Designing a nanobody against Veg protein

A binder for this site on Veg protein, from Bacillota, faces a problem of mixed chemistry. Hydrophobic side chains lie among hydroxyls, charges and exposed backbone, and covering a polar group costs it its water, so the binder must bury the greasy parts while offering the polar ones new partners.

Target sequence: MANNIVNIRQELSEQVGKEVKLTAYESRNRVVEHTGVLSNTYPSIFVIDLDSERDSVDRVSYSYIDVLTGSVELKFN

Starting nanobody (VHH): QVQLQESGGGLVQAGGSLRLSCAASGNTDNIYASGWYRQAPGKEREFVASIYSDGDIKYADSVKGRFTISRDNAKNTVYLQMNSLKPEDTAVYYCAVVQQEGYDEDNVNLYWGQGTQVTVSS

The predicted pose of the binder on its target:
């Protein structure tokens, strides 16, 4: 696992434009899975553009801190 | 900078309980999140639970309803109460924190404890 924010941001920036499967462990005992495209990396957060077939959410964002804690997991290709 | 010491591991029968502690010392400023992780032999280290500085709490599906993470800020200690233990919970349990060092907002790192063994017998 990457151990700092700069490494995570760099690794994700190299994957912009690629399909990704994201698993997030959310508050209130909720687990969500998203499939989409990593569209942007910003200094503190990244954005996934979701498959519009589901209609309820077009994109989501997460903090690199969530990747560091492991509460967000990413799988590319 | 921050130093982490886990304690409370051991051998317990299935259905039993253990409470793990993770005491933080040294520089404890700017801790954004603390968490528990586990690694069974031959497996990758996996997320168990996290507690954020704002109080937000997250759990892996495999432990929901059985494990409880909590924090005592006065003691700089994070706990994992593990109830209804199963043989598949057997692992080395690690605590870790996400901490910013100094004033550099990019100097945010994950720091690990040394681990404590939990063994659940059937």
């Amino acid at each position: 696992m990457a151990n700092n924010i700069v490494n995570i941001r760099q690794e994700l920036s190299e994957q912009v434009g690629k399909e990704v499967k994201l698993t997030a462990y959310e508050s209130r005992n909720r687990v969500v899975e998203h499939t989409g495209v990593l569209s942007n990396t910003y200094p503190s957060i990244f954005v996934i553009d979701l498959d519009s077939e589901r209609d309820s959410v077009d994109r989501v964002s997460y903090s690199y801190i969530d990747v560091l804690t492991g509460s967000v997991e990413l799988k590319f290709n | 900078q921050v130093q982490l010491q886990e304690s409370g591991g051991g051998l317990v029968q299935a259905g039993g309980s253990l409470r793990l502690s993770c005491a933080a010392s040294g520089n404890t400023d700017n801790i954004y999140a603390s968490g528990w992780y586990r690694q069974a032999p031959g497996k990758e280290r996996e997320f168990v639970a996290s507690i954020y500085s704002d109080g937000d709490i997250k759990y892996a599906d495999s432990v929901k309803g059985r494990f409880t993470i909590s924090r005592d800020n006065a003691k700089n200690t994070v706990y994992l109460q593990m109830n209804s233990l199963k043989p598949e919970d057997t692992a080395v349990y690690y605590c870790a924190v996400v901490q910013q060092e100094g004033y550099d907002e990019d100097n945010v790192n994950l720091y690990w404890g040394q681990g404590t063994q939990v063994t659940v017998s059937s």

Numbering is sequential along each chain, not by an antibody scheme. All structures and binding outcomes here are computed, and none has been tested by experiment. Each variant is compared with the parent, the best design so far, and every mutation is in the binder.

We begin with p.Leu110His in CDR3, where leucine rests on target Asn3 and pairs with it backbone to backbone. Computed binding goes down sharply. No reliable pose emerges, so we can only guess that a rigid, polar ring fits poorly here.

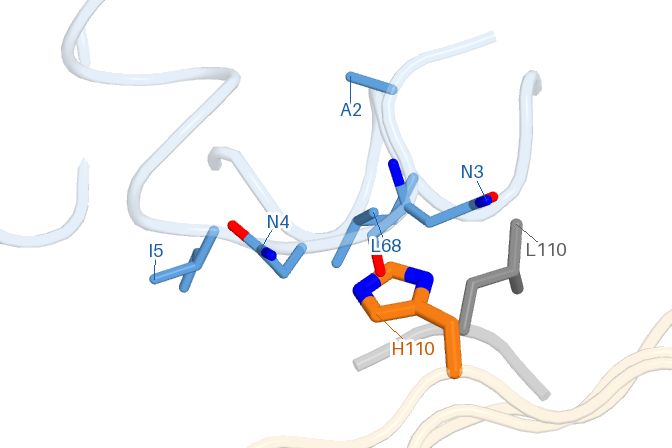
The p.Leu110His variant laid onto the parent's pose near target Asn3 and Leu68, with the old side chain gray, the new one orange and target residues blue. These views use one predicted model apiece and draw its polar contacts as dashes; the description keeps to bonds found in a majority of the models.

Next come p.Tyr32Phe, p.Asp106Asn and p.Leu110Arg together. In the parent, CDR1's Tyr32 lies against target Ile65, CDR3's Asp106 touches Val6 and forms a salt bridge with Arg9, and Leu110 meets Asn3. Predicted binding is essentially unchanged, and the parent stays. Phe32 retains Ile65, Asn106 trades the salt bridge for a hydrogen bond, and Arg110 adds hydrogen bonds to Asn3 and the backbone of Met1, Ala2 and Leu68. Gains and losses may cancel.

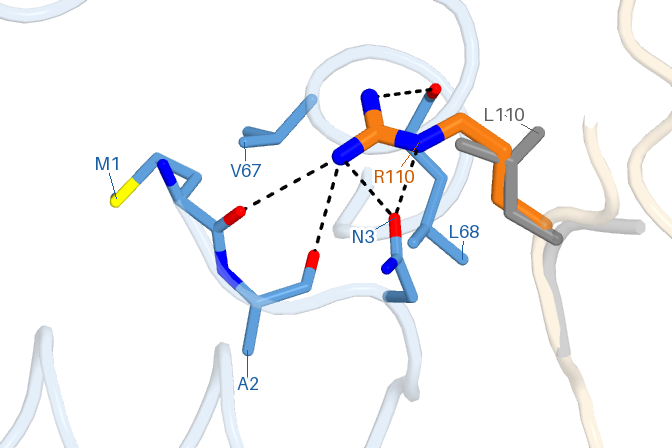
The p.Leu110Arg mutation with target Met1, Ala2, Asn3 and Leu68.

Another variant combines p.Ala33Pro, p.Tyr52Phe and p.Leu110Gly. Ala33 only grazes target Thr69, CDR2's Tyr52 hydrogen-bonds to Asp66, Thr69 and Ser71, and Leu110 covers Asn3. It is predicted to bind far worse and has no dependable pose. Losing a hydroxyl, losing a side chain or constraining the backbone could each be responsible.

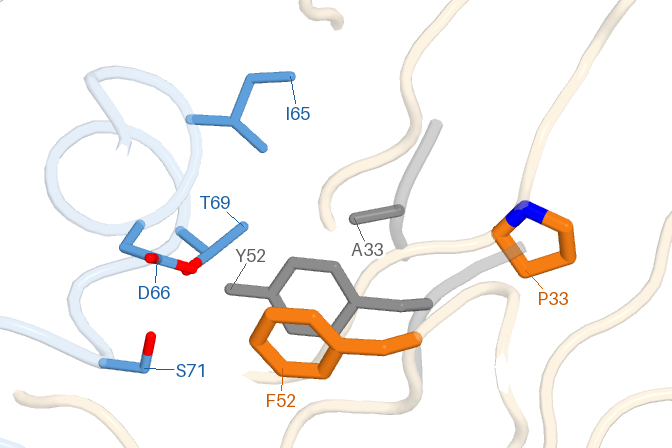
The p.Tyr52Phe and p.Ala33Pro mutations laid onto the parent's pose, with target Asp66, Thr69 and Ser71.

With p.Asp56His we change a CDR2 residue that just brushes target Ser27. Computed binding falls steeply. Again the pose is uncertain, and such a faint original contact does not explain the loss.

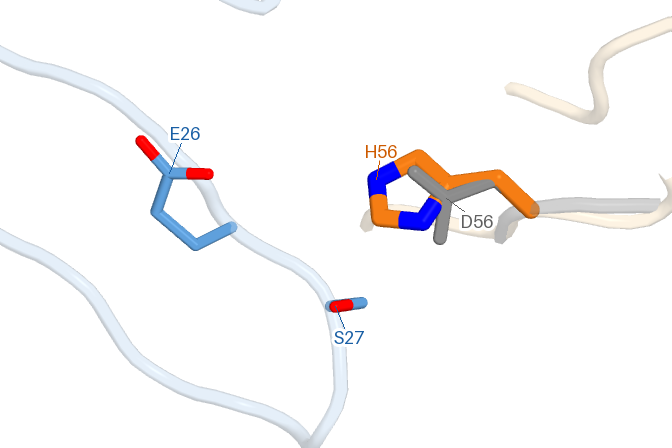
The p.Asp56His variant laid onto the parent's pose, beside target Glu26 and Ser27.

The pair p.Tyr52Glu and p.Tyr59Thr replaces the hydrogen-bonding partner of target Asp66, Thr69 and Ser71, along with a tyrosine that skims Tyr25 and Asn29. This variant is predicted to bind worse. Thr59 remains peripheral, while Glu52 loses the hydrogen bonds and brings a negative charge near Asp66, making it the likelier cause.

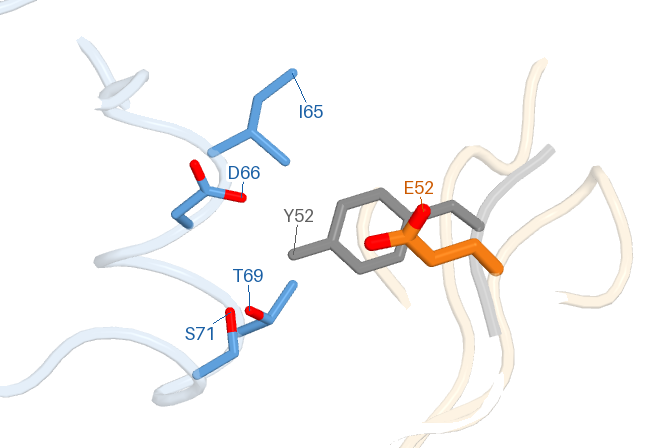
The p.Tyr52Glu mutation with target Asp66, Thr69 and Ser71.

Now p.Tyr32Leu alone replaces the ring lying against target Ile65. Computed binding goes up, and this variant becomes the parent. Leu32 hardly reaches Ile65, so its own contacts do not explain the gain. Binder Tyr52 now touches Ile65, which may reflect a slightly different seating.

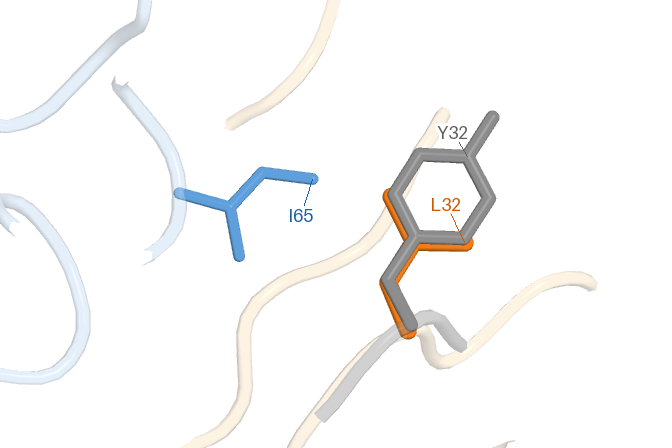
The p.Tyr32Leu mutation beside target Ile65.

Consider p.Tyr52Arg with p.Tyr103Gly. Tyr52 sits against target Ile65 and Thr69 within its hydrogen-bond network, whereas Tyr103 in CDR3 has no lasting target contact. The variant is predicted to bind much worse. Arg52 forms a salt bridge with Asp66 but gives up the other contacts. Charge pairing seems a poor substitute, though Gly103 could also loosen its loop.

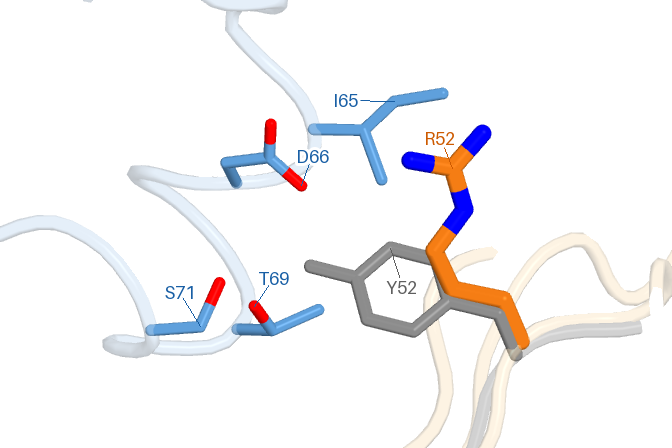
The p.Tyr52Arg mutation with target Ile65, Asp66, Thr69 and Ser71.

In p.Ser50Tyr with p.Asp106Lys, we replace a CDR2 serine at the fringe of target Thr69 and Ser71, and the aspartate paired with Arg9. Computed binding goes down a long way. Tyr50 leans on Thr69, and Lys106 keeps Val6 but loses the salt bridge. Reversing the charge near Arg9 is plausibly costly, as is the added bulk at position 50.

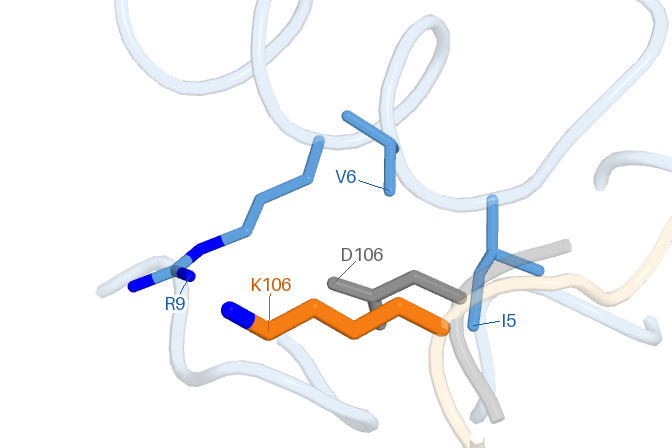
The p.Asp106Lys mutation with target Val6 and Arg9.

The next variant carries p.Ile57Phe, p.Tyr59Met and p.Leu110Phe. Ile57 grazes target Ser27, Tyr59 grazes Tyr25 and Asn29, and Leu110 rests on Asn3. It is predicted to bind far worse. Phe57 and Met59 stay marginal and Phe110 reaches Leu68, but binder Tyr52 no longer packs against Thr69. The new rings may shift the binder, though no single mutation can be blamed.

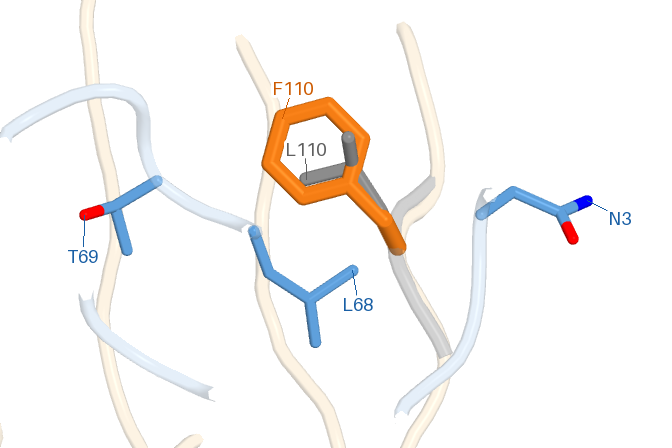
The p.Leu110Phe mutation with target Asn3, Leu68 and Thr69.

On its own, p.Leu110Lys swaps the leucine on target Asn3 for a long, charged chain. Computed binding holds level, and the parent is retained. Lys110 preserves the Asn3 contacts, lies against Leu68 and hydrogen-bonds to its backbone. The new bond may only repay the cost of drawing a charge out of water.

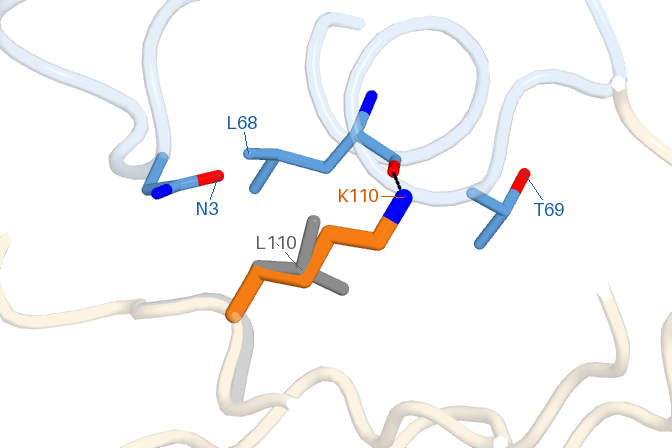
The p.Leu110Lys mutation with target Asn3 and Leu68.

The single mutation p.Tyr52Phe removes just the hydroxyl from the residue bonded to target Asp66, Thr69 and Ser71. Computed binding drops sharply. The ring still meets Thr69, but the hydrogen bonds and the Ile65 contact vanish, and binder Phe47 loses Ser71. We can infer that the hydroxyl, able both to donate and to accept, satisfies a polar cluster that a bare ring cannot.

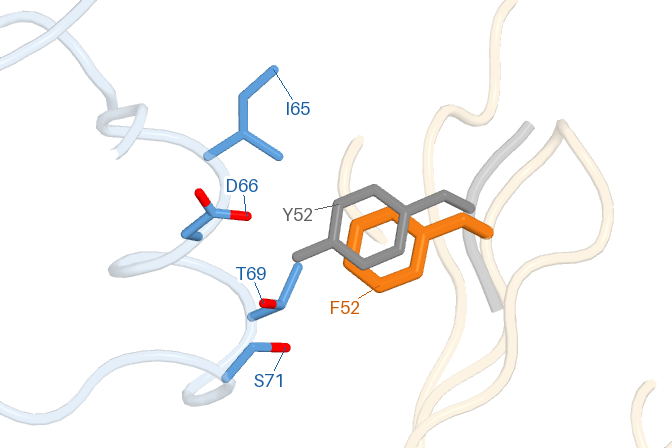
The p.Tyr52Phe mutation with target Ile65, Asp66, Thr69 and Ser71.

Here p.Ser50Tyr is paired with p.Val108Ile. Ser50 is barely within reach of target Thr69 and Ser71, while Val108 in CDR3 meets Ile5 through both side chain and backbone. The variant is predicted to bind worse. Tyr50 contacts Thr69, Ile108 keeps valine's interactions, and binder Asn109 now touches Asn4. With no obvious lost contact, crowding at either position is only a possibility.

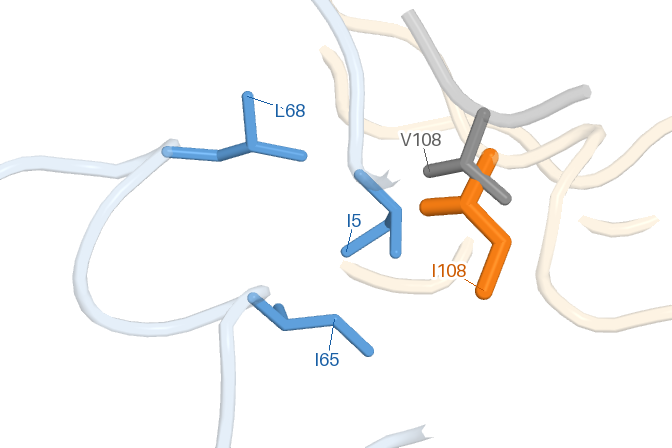
The p.Val108Ile mutation with target Ile5, Ile65 and Leu68.

Combining p.Ser50Asn and p.Asp106Gly alters the same serine and the aspartate that meets target Val6 and Arg9. Computed binding goes down. Asn50 hydrogen-bonds to Thr69, and binder Asn109 to Asn4, but Gly106 gives up both the packing and the salt bridge. Those losses probably outweigh the new bonds.

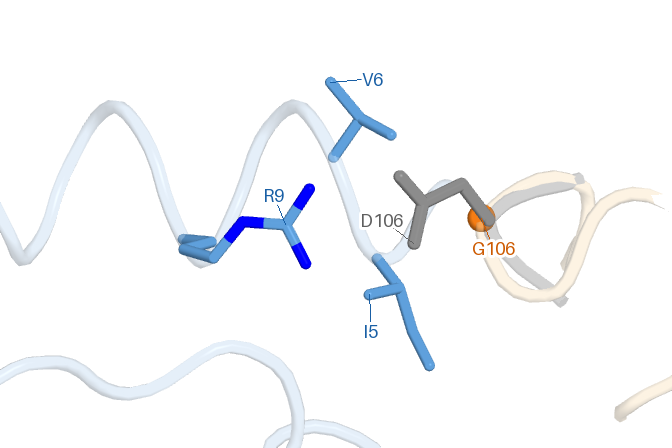
The p.Asp106Gly mutation with target Ile5, Val6 and Arg9.

With p.Val108Met, the side chain on target Ile5 grows longer. The variant is predicted to bind worse. Met108 keeps the backbone pairing and even reaches Ile65, so more contact is not automatically useful. Compact valine may fit better and lose less freedom on binding.

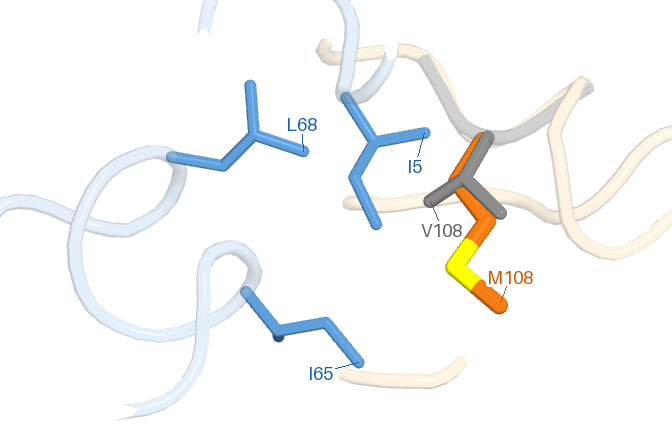
The p.Val108Met mutation with target Ile5 and Ile65.

Now p.Lys58Arg accompanies p.Leu110Lys. Lys58 in CDR2 lies along target Tyr25 and Glu26 and forms a salt bridge with Asp66, while Leu110 rests on Asn3. Computed binding goes up, and both mutations pass into the parent. Arg58 keeps lysine's contacts and adds packing and a hydrogen bond to Ser71, while Lys110 again engages Leu68. Because p.Leu110Lys alone is neutral, the gain probably comes from arginine, whose broad guanidinium can serve several partners.

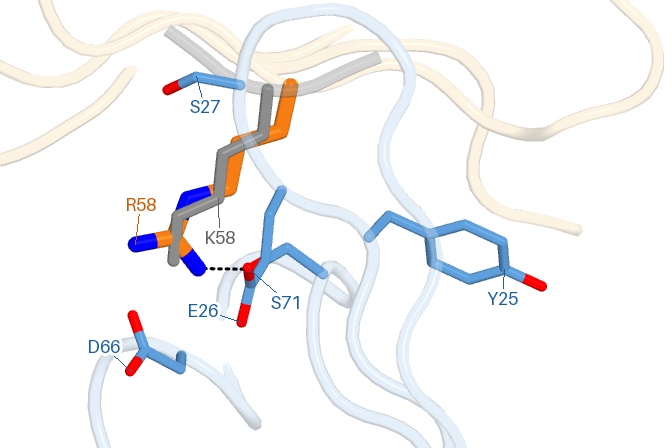
The p.Lys58Arg mutation with target Tyr25, Glu26, Asp66 and Ser71.

The mutation p.Tyr52Gly deletes the side chain that bonds to target Asp66, Thr69 and Ser71. It is predicted to bind worse. Gly52 holds no stable contact, so the lost network is the likely cause. The fall is smaller than with phenylalanine, perhaps because water can enter the gap, but the parents also differ.

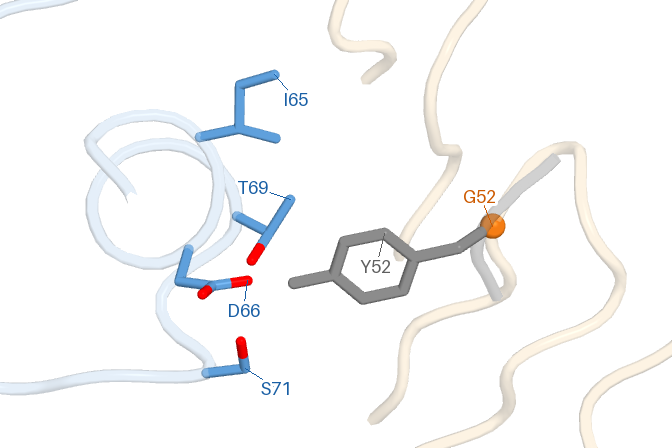
The p.Tyr52Gly mutation with target Asp66, Thr69 and Ser71.

Take p.Ser50Val, p.Glu105Pro and p.Asn109Tyr together. The old residues make only glancing contacts: Ser50 with target Thr69 and Ser71, Glu105 with Ile5, and Asn109 with Asn3 and Asn4. Computed binding goes up, and all three are kept. Val50 settles against Thr69 and Tyr109 against Asn4, while Pro105 has no persistent contact. Closer packing and a stiffer CDR3 could both help, but the contributions cannot be separated.

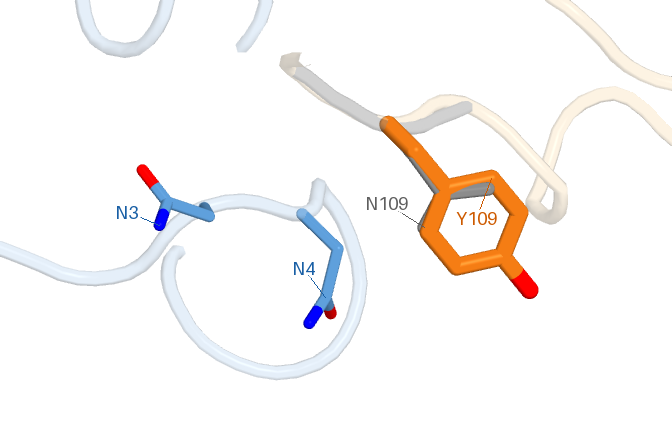
The p.Asn109Tyr mutation with target Asn3 and Asn4.

This variant is the best overall, with a confidently modelled interface and far better predicted binding than the starting nanobody. It carries p.Tyr32Leu, p.Ser50Val, p.Lys58Arg, p.Glu105Pro, p.Asn109Tyr and p.Leu110Lys.

Final sequence: QVQLQESGGGLVQAGGSLRLSCAASGNTDNILASGWYRQAPGKEREFVAVIYSDGDIRYADSVKGRFTISRDNAKNTVYLQMNSLKPEDTAVYYCAVVQQEGYDPDNVYKYWGQGTQVTVSS

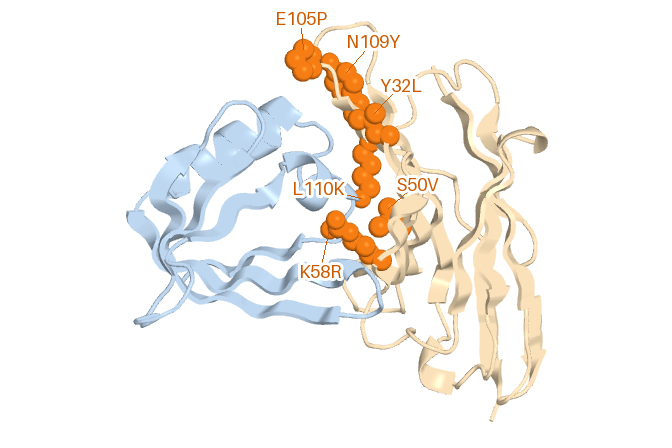
The final complex, with the target pale blue, the binder pale orange and side chains that differ from the start shown as orange spheres.

What does this target want? At its Asp66, Thr69 and Ser71 cluster, the predictions favor tyrosine at binder position 52, hydroxyl included, with arginine at 58. Binder Tyr37, Phe47 and Val98, never varied, surround this patch. Near the target's amino terminus, they favor preserved backbone pairing, compact valine at 108 against Ile5, and a flexible chain such as lysine or leucine at 110. Facing Arg9, they favor aspartate at 106, although asparagine is tolerated in one combination. Leucine is preferred to tyrosine at 32, while Val50, Pro105 and Tyr109 are supported only as a group.

The predictions argue against replacing Tyr52, lengthening Val108, or placing histidine at 56 or 110. Less certainly, since these mutations never appear alone, they also discourage tyrosine at 50, lysine or glycine at 106, and phenylalanine or glycine at 110.